The target was a bacterial Rieske domain-containing protein.

Target sequence: MKVEESYIVRRRFLSSMLAGGGAALGTGVAVPLTYYAGNLREEPPLAFLAIPKAEYDLAPGKAKLMMYGRIPALLIRTPQPESALKVLVAICTHLDCTVGYKEDENRIFCACHEGYYDVDGRVLAGPPPKPLREFHQKELADGTLVIALEKENLEKTLEEPNA

Starting nanobody, numbered sequentially along the chain: DVQLVESGGGLVNPGGSLRLSCAASGRTSSTHSFGWFRQAPGKEREFVVAILRTRSGNDAVSLEGRFTISRDNAKNTVYLQINSLRPEDTAVYYCASFPASPVVEVYPGSPDMYWGQGTLVTVSS

In silico complex, binder last:
Amino acid sequence: MKVEESYIVRRRFLSSMLAGGGAALGTGVAVPLTYYAGNLREEPPLAFLAIPKAEYDLAPGKAKLMMYGRIPALLIRTPQPESALKVLVAICTHLDCTVGYKEDENRIFCACHEGYYDVDGRVLAGPPPKPLREFHQKELADGTLVIALEKENLEKTLEEPNA
Amino acid sequence: DVQLVESGGGLVNPGGSLRLSCAASGRTSSTHSFGWFRQAPGKEREFVVAILRTRSGNDAVSLEGRFTISRDNAKNTVYLQINSLRPEDTAVYYCASFPASPVVEVYPGSPDMYWGQGTLVTVSS
């Protein structure tokens, strides 16, 4: 009679399937969690970003995203007249979506929940609860742009005197 | 291809002064900008001051009136003068340099930068 052998084989098969399924599910959760946690590792904050003229030489009414470490920075050359360079943290103050520049409206837009800011980062419309943060900036004599989140770091960044 | 050698560290009493030196060598080092960082025991490396190379510049601005940075282009050497030393100034001081281009992220351990080995400053309590 093979009933006892069939029962034992079935139990071992079911145990292997449950163990294998548990391992697959555990891996499927653990891998994303460790990847997410790894991305939360703190890197040293930037003291400043030094940008050569060619990288921020924007036509009036144009904008560019670049990275300040892990923080997106939105560079905007505002339209004429009185064109100026604005540099803002490109993270929406509502739920941290990356914002962009709307050229035809001269405004900053967050597509996630239709938030609007002016080029100084002030809230114009939608759910954002507070303004965008603006980078401190200093343009050097050779055209290099220095940007920093902390004004103190910009003040500690000095130009070599004339030789 | 740029090499940096710090010197001038040592043991000092509170209220004393030190001048740290950073001698730069290498073909392109004469066009680089320079900075000083420091790392106290058990702390993260922090930015102290930088001097950027430009055609026209300003004099160094003192940090609380105690730190002065200067450059001697003939010797290709950057100095950090630290006055009125305090126990919290105890740290390893690192010189760093970087080119004007491309975009440079300035922070401790940046791969865009060249680093010296550091010089220890100890201020007794």

All structures and effects here came from a predictive model rather than from measurement, and real binding may differ.

The first mutant was G57->N + V106->I. In CDR2, G57 grazed target E160, while V106 in CDR3 packed on target F48 and made backbone hydrogen bonds to A47 and F48. The pair was expected to reduce affinity relative to the starting design, which remained the incumbent. N57 brushed target E160 and P161, and I106 kept the valine's contacts, so the contacts did not explain the loss.

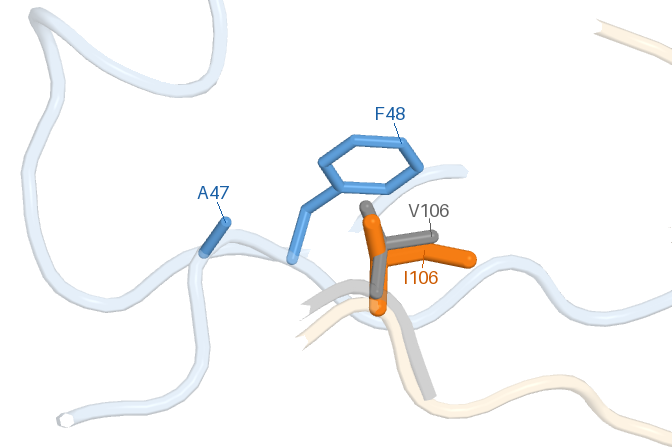
V106->I beside target A47 and F48, with the old side chain gray, the new one orange and the target blue. Throughout, dashed lines are the polar contacts of just the one model drawn; some don't hold up in repeat predictions, and the text doesn't count them.

A100->L + V103->P changed CDR3, where A100 grazed target P52 and V103 lay against target L49, I51, P52 and E55. This mutant was superior by the score and became the incumbent. L100 lightly touched target A50 and P52, and P103 packed on P52 and E55. In CDR2, R53 gained packing on target E160, and T54 a hydrogen bond to target E159. Proline may have stiffened the loop in a useful shape, but neither mutation was tested alone.

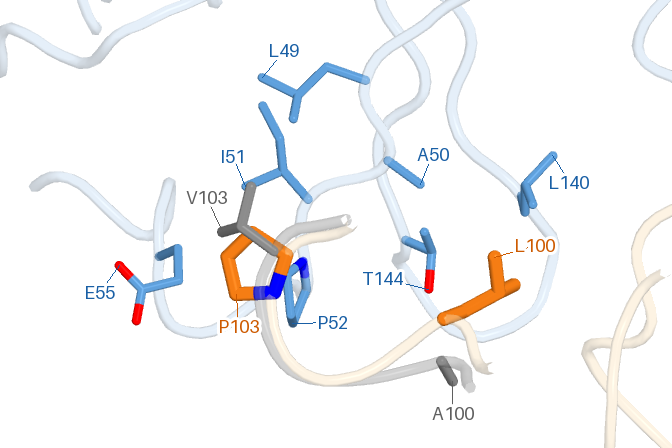
V103->P and A100->L near target L49, A50, I51, P52 and E55.

A50->G + F98->L altered two residues that packed on target F48. The binder's A50, in CDR2, also made backbone hydrogen bonds to target K156 and L158. Affinity was expected to fall sharply, and the model could not place the nanobody with confidence. Both mutations removed nonpolar surface, which may have left F48 poorly covered.

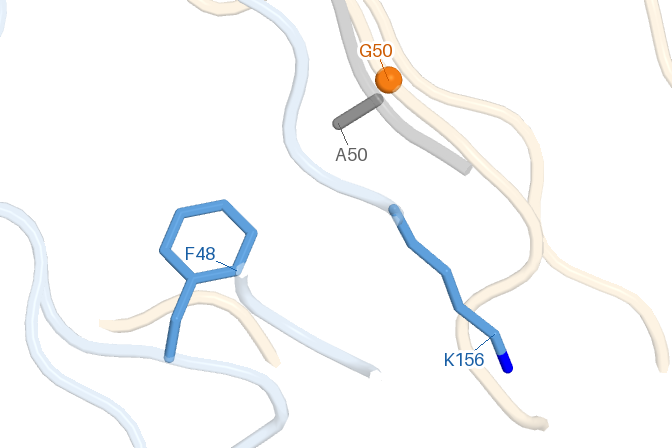
A50->G with target F48 and K156.

V106->S replaced the valine that lay on target F48 and paired with the backbone of A47 and F48. It was inferior to the incumbent by the score. Serine kept only a hydrogen bond to the target A47 backbone. Nearby, P103 lost target E55, and V104 and E105 lost their hydrogen bonds to target A50 and G69. The valine's nonpolar, strand-favoring side chain probably helped hold this stretch of CDR3 in place.

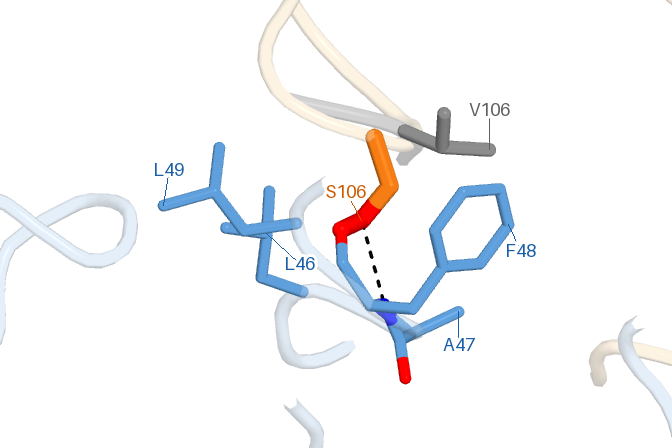
V106->S alongside target L46, A47, F48 and L49.

In P103->E + P108->V, the first proline had rested on target P52 and E55, and the second, further along CDR3, had no stable contact. Expected affinity was essentially unchanged, so the incumbent stayed. E103 sat near the like charge of target E55, and V108 brushed target P44. Any repulsion was apparently mild or offset.

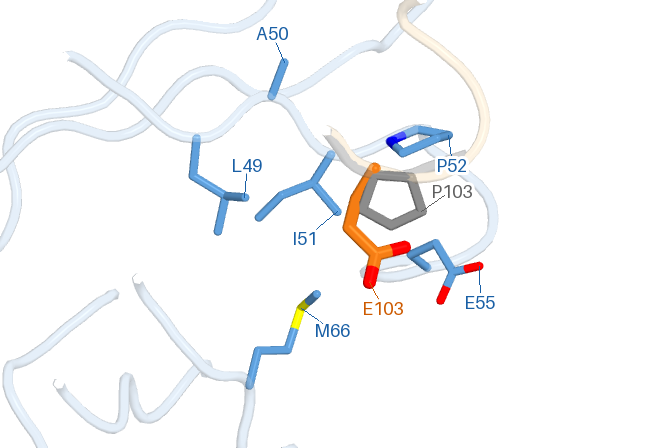
P103->E near target I51, P52, E55 and M66.

T54->E + R55->M changed CDR2. T54 had packed on target L140, D142 and E159 and hydrogen-bonded to E159, while R55 packed on and hydrogen-bonded to target N162. By the score, the mutant was far inferior. E54 found no lasting partner, and M55 lay on target E160. The binder's I51 and R53 lost their packing on E160, and L52 its backbone bond to it. Adding a negative charge and removing a positive one probably suited this acidic patch badly.

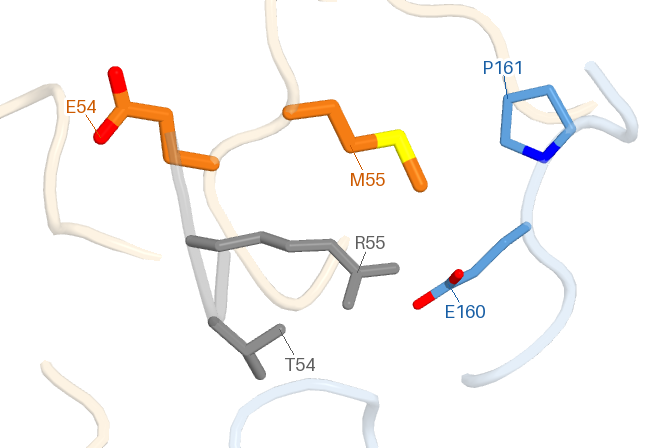
T54->E and R55->M near target E160 and P161, with the old binder overlaid on the new pose.

I51->F enlarged a CDR2 residue that packed on target E160. It was about level with the incumbent by the score and was not kept. F51 made no consistent contact, and the nanobody shifted. Binder S56 gained packing on target A141 and D142, and binder E44 approached the like charge of target E42. Binder F47 lost target N153 and K156, and binder A50 lost target F48. The shift seemed to trade contacts without net benefit.

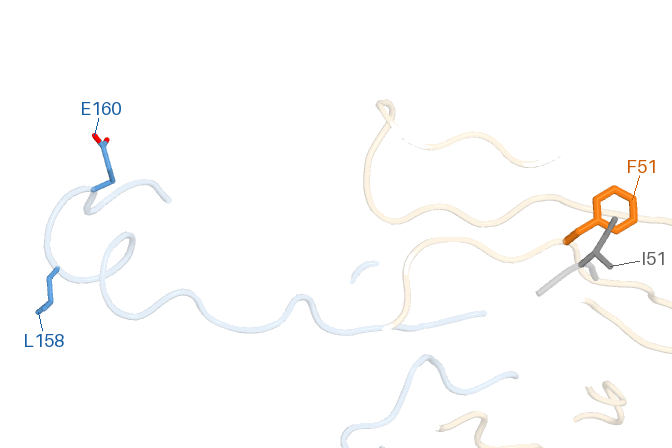
I51->F with target L158 and E160.

E105->S + V106->M changed neighbors in CDR3. E105 had packed on target L46 and L49 and hydrogen-bonded to the G69 backbone, and V106 had lain on target F48. The mutant was expected to reduce affinity greatly. M106 kept the valine's contacts, but S105 only skimmed the nearby target residues, and binder R53 lost its packing on target E160. Serine was probably too short to replace glutamate, though methionine may have contributed.

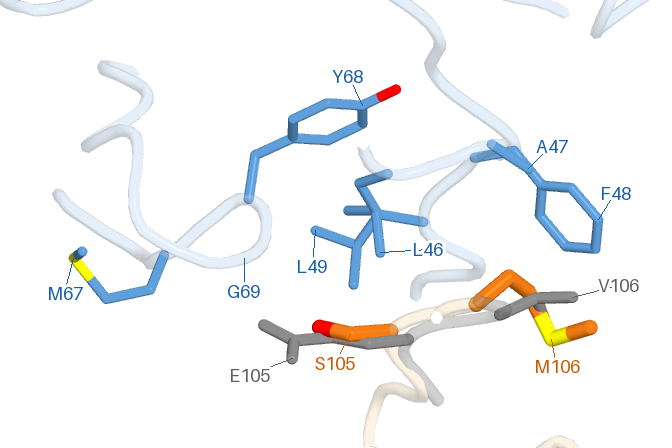
E105->S and V106->M among target L46, F48, L49, M67 and G69.

A50->I + V106->F enlarged two binder residues that packed on target F48 and made backbone bonds to the target. The result was far inferior by the score, with no reliable binding arrangement. The extra bulk may have crowded F48 and kept the backbones from pairing.

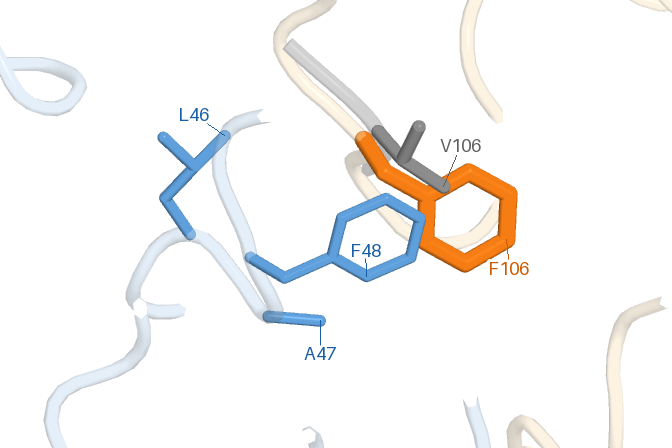
V106->F beside target L46, A47 and F48.

R53->K + P103->N replaced the CDR2 arginine that packed on and formed a salt bridge with target E160, along with the proline on target P52 and E55. Together they were expected to reduce affinity. K53 kept the salt bridge without the packing, and N103 lay on target I51 and P52. Losing arginine's broad contact may have mattered, but the two effects could not be separated.

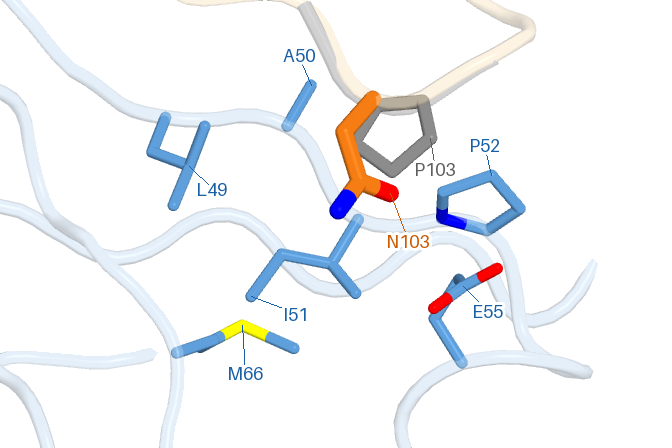
P103->N near target I51, P52 and E55.

A50->D + F98->L again changed the binder's alanine and phenylalanine on target F48. A large drop in affinity was expected, and the model settled on no trustworthy pose. Burying a charge against an aromatic ring is usually costly. However, F98->L had also accompanied A50->G, and could have driven both results.

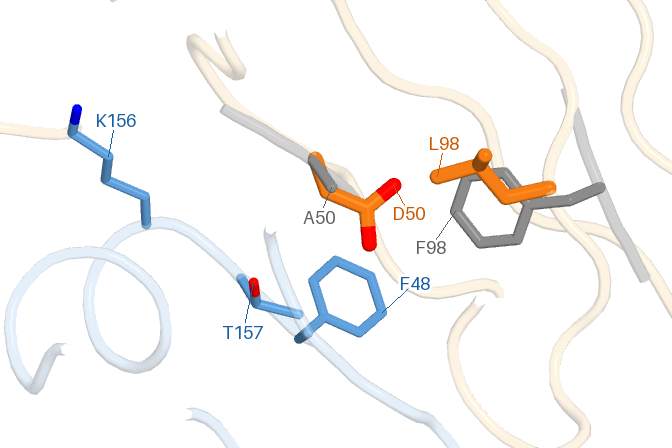
A50->D and F98->L near target F48, K156 and T157, with the mutant overlaid on the earlier design's pose.

E105->Q removed the charge from the residue that packed on target L46 and L49 and bonded to the G69 backbone. It was expected to enhance affinity and became the incumbent. Q105 kept those contacts and added a hydrogen bond to the target M67 backbone. Binder P103 gained packing on target M66, and V104 on target A50. Glutamine has glutamate's reach, but its amide can donate hydrogen bonds to backbone carbonyls, and it probably sat more easily beside the leucines.

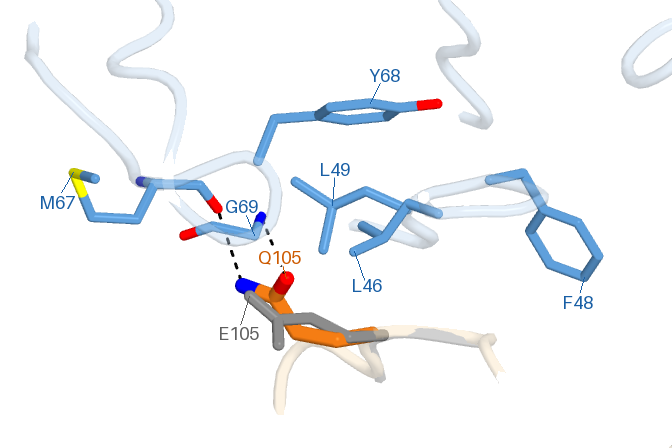
E105->Q among target L46, L49, M67 and G69.

P99->S changed a CDR3 residue with no persistent target contact. The score was about the same, and the incumbent stayed. Serine made no stable contact either, and binder A60 and V104 lost their packing on target P161 and A50, respectively, at little apparent cost.

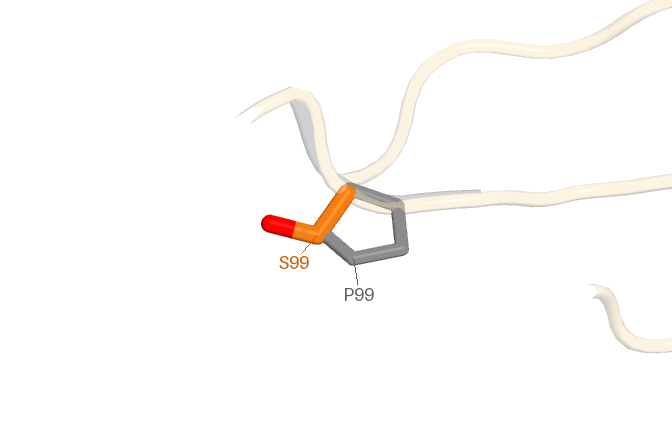
P99->S, with no target residue close enough to be drawn.

R53->L put a nonpolar side chain in place of the arginine paired with target E160. Affinity was expected to decrease. L53 only brushed E160, and the framework contacts rearranged: D59 and V61 gained packing around target L158 and P161, while A60 and S62 lost theirs. As a single mutation, this suggested that arginine's salt bridge and packing were both worth keeping.

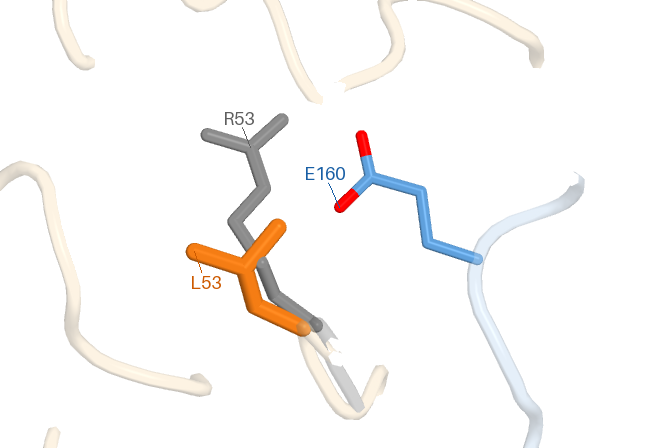
R53->L opposite target E160.

R53->D + V106->L altered both the salt bridge to target E160 and the valine on target F48. This mutant was far inferior by the score, and its placement on the target was uncertain. Aspartate would probably have repelled E160, and leucine may have fitted less well than valine.

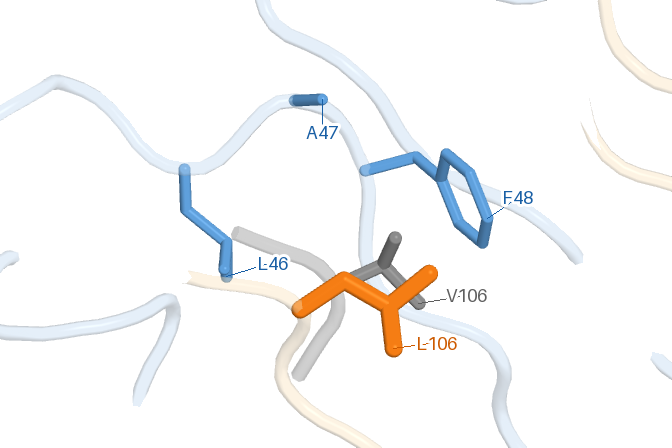
V106->L beside target L46, A47 and F48.

In L52->F + Y107->L, the CDR2 leucine had packed on target F48, L140 and T157 and made backbone bonds to L158 and E160, and the CDR3 tyrosine had lain on target L46. The pair was expected to reduce affinity substantially. L107 still met L46. F52 additionally reached target A50 and V146 but lost the backbone bond to E160, while binder R53 lost its salt bridge and T54 its hydrogen bond. The larger ring may have pushed CDR2 away from the target's acidic residues.

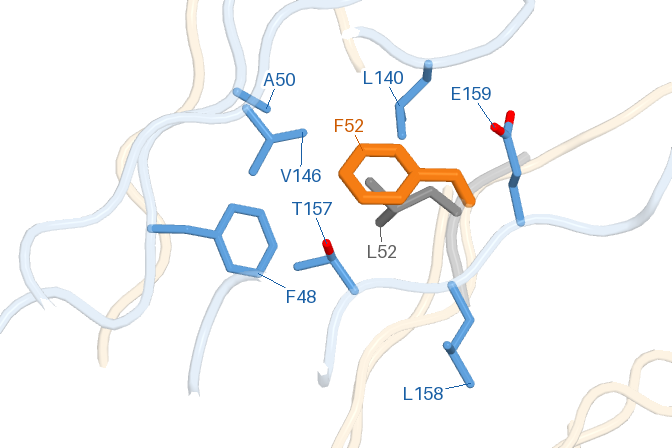
L52->F among target F48, A50, L140, V146, T157 and L158.

S101->T + P103->L changed a CDR3 serine that grazed target P52 and the proline on target P52, E55 and M66. Expected affinity hardly moved, and the incumbent was retained. T101 packed on P52, L103 on target L49 and I51, and binder Y107 gained target P44. The new packing apparently just made up for the old.

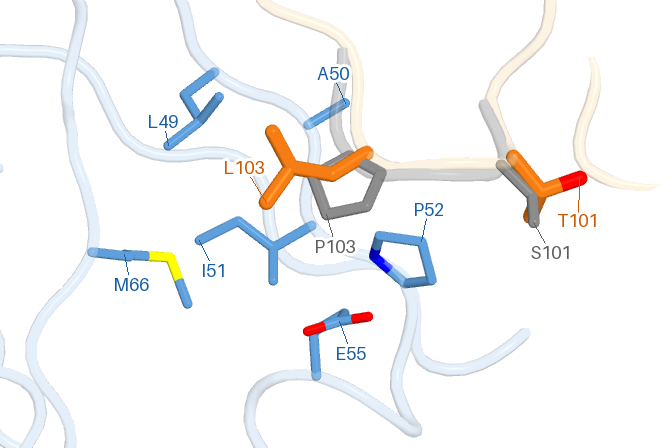
P103->L and S101->T near target L49, I51, P52 and E55.

V104->W enlarged the CDR3 residue that packed on target A50 and bonded to its backbone. It proved inferior by the score. W104 kept both contacts, and binder P102 gained target A50, P52 and T144, but P103 lost target E55 and M66, and binder A60 lost target P161. The bulky ring may have moved the loop into a less favorable position.

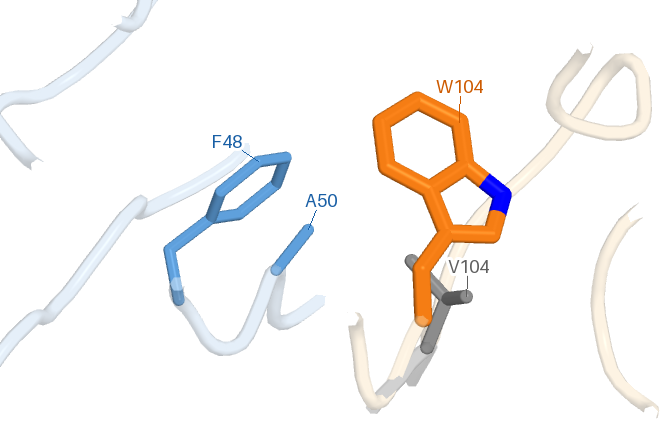
V104->W with target F48 and A50.

The best design carried A100->L + V103->P + E105->Q. It was far superior to the start by the score, and its interface was predicted with confidence.

Final sequence: DVQLVESGGGLVNPGGSLRLSCAASGRTSSTHSFGWFRQAPGKEREFVVAILRTRSGNDAVSLEGRFTISRDNAKNTVYLQINSLRPEDTAVYYCASFPLSPPVQVYPGSPDMYWGQGTLVTVSS

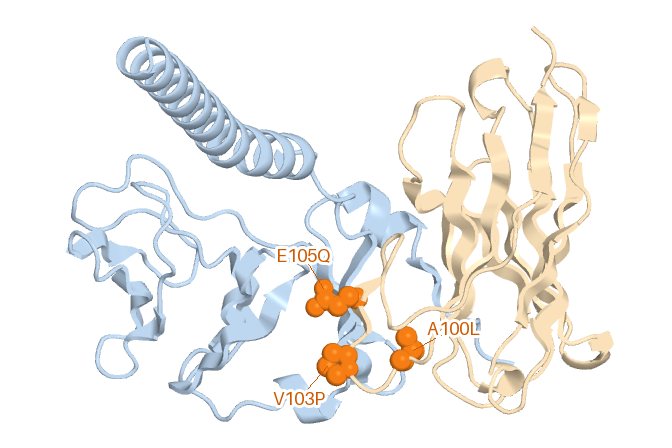
The final complex, with the target pale blue, the binder pale orange and the side chains that differ from the start as orange spheres.

The predictions favored a binder that paired its backbone with two target strands, CDR2 along K156 to E160 and CDR3 along A47 to A50. Target F48 was surrounded by binder F47, A50, L52, F98 and V106. Every mutant that changed one of the last four did worse, although only V106->S was tested alone. Those positions appeared to need closely fitting nonpolar side chains, without added bulk or polarity.

At target E159 and E160, the predictions favored arginine at binder 53, with T54 and R55 retained and no added acids. Position 105 did best with glutamine, long enough to pack on target L46 and L49 and able to bond to the M67 and G69 backbone. Valine was preferred to tryptophan at binder 104, while 99 and 103 seemed more tolerant. Extra contacts from large side chains were not expected to help when they displaced existing packing, hydrogen bonds or the salt bridge.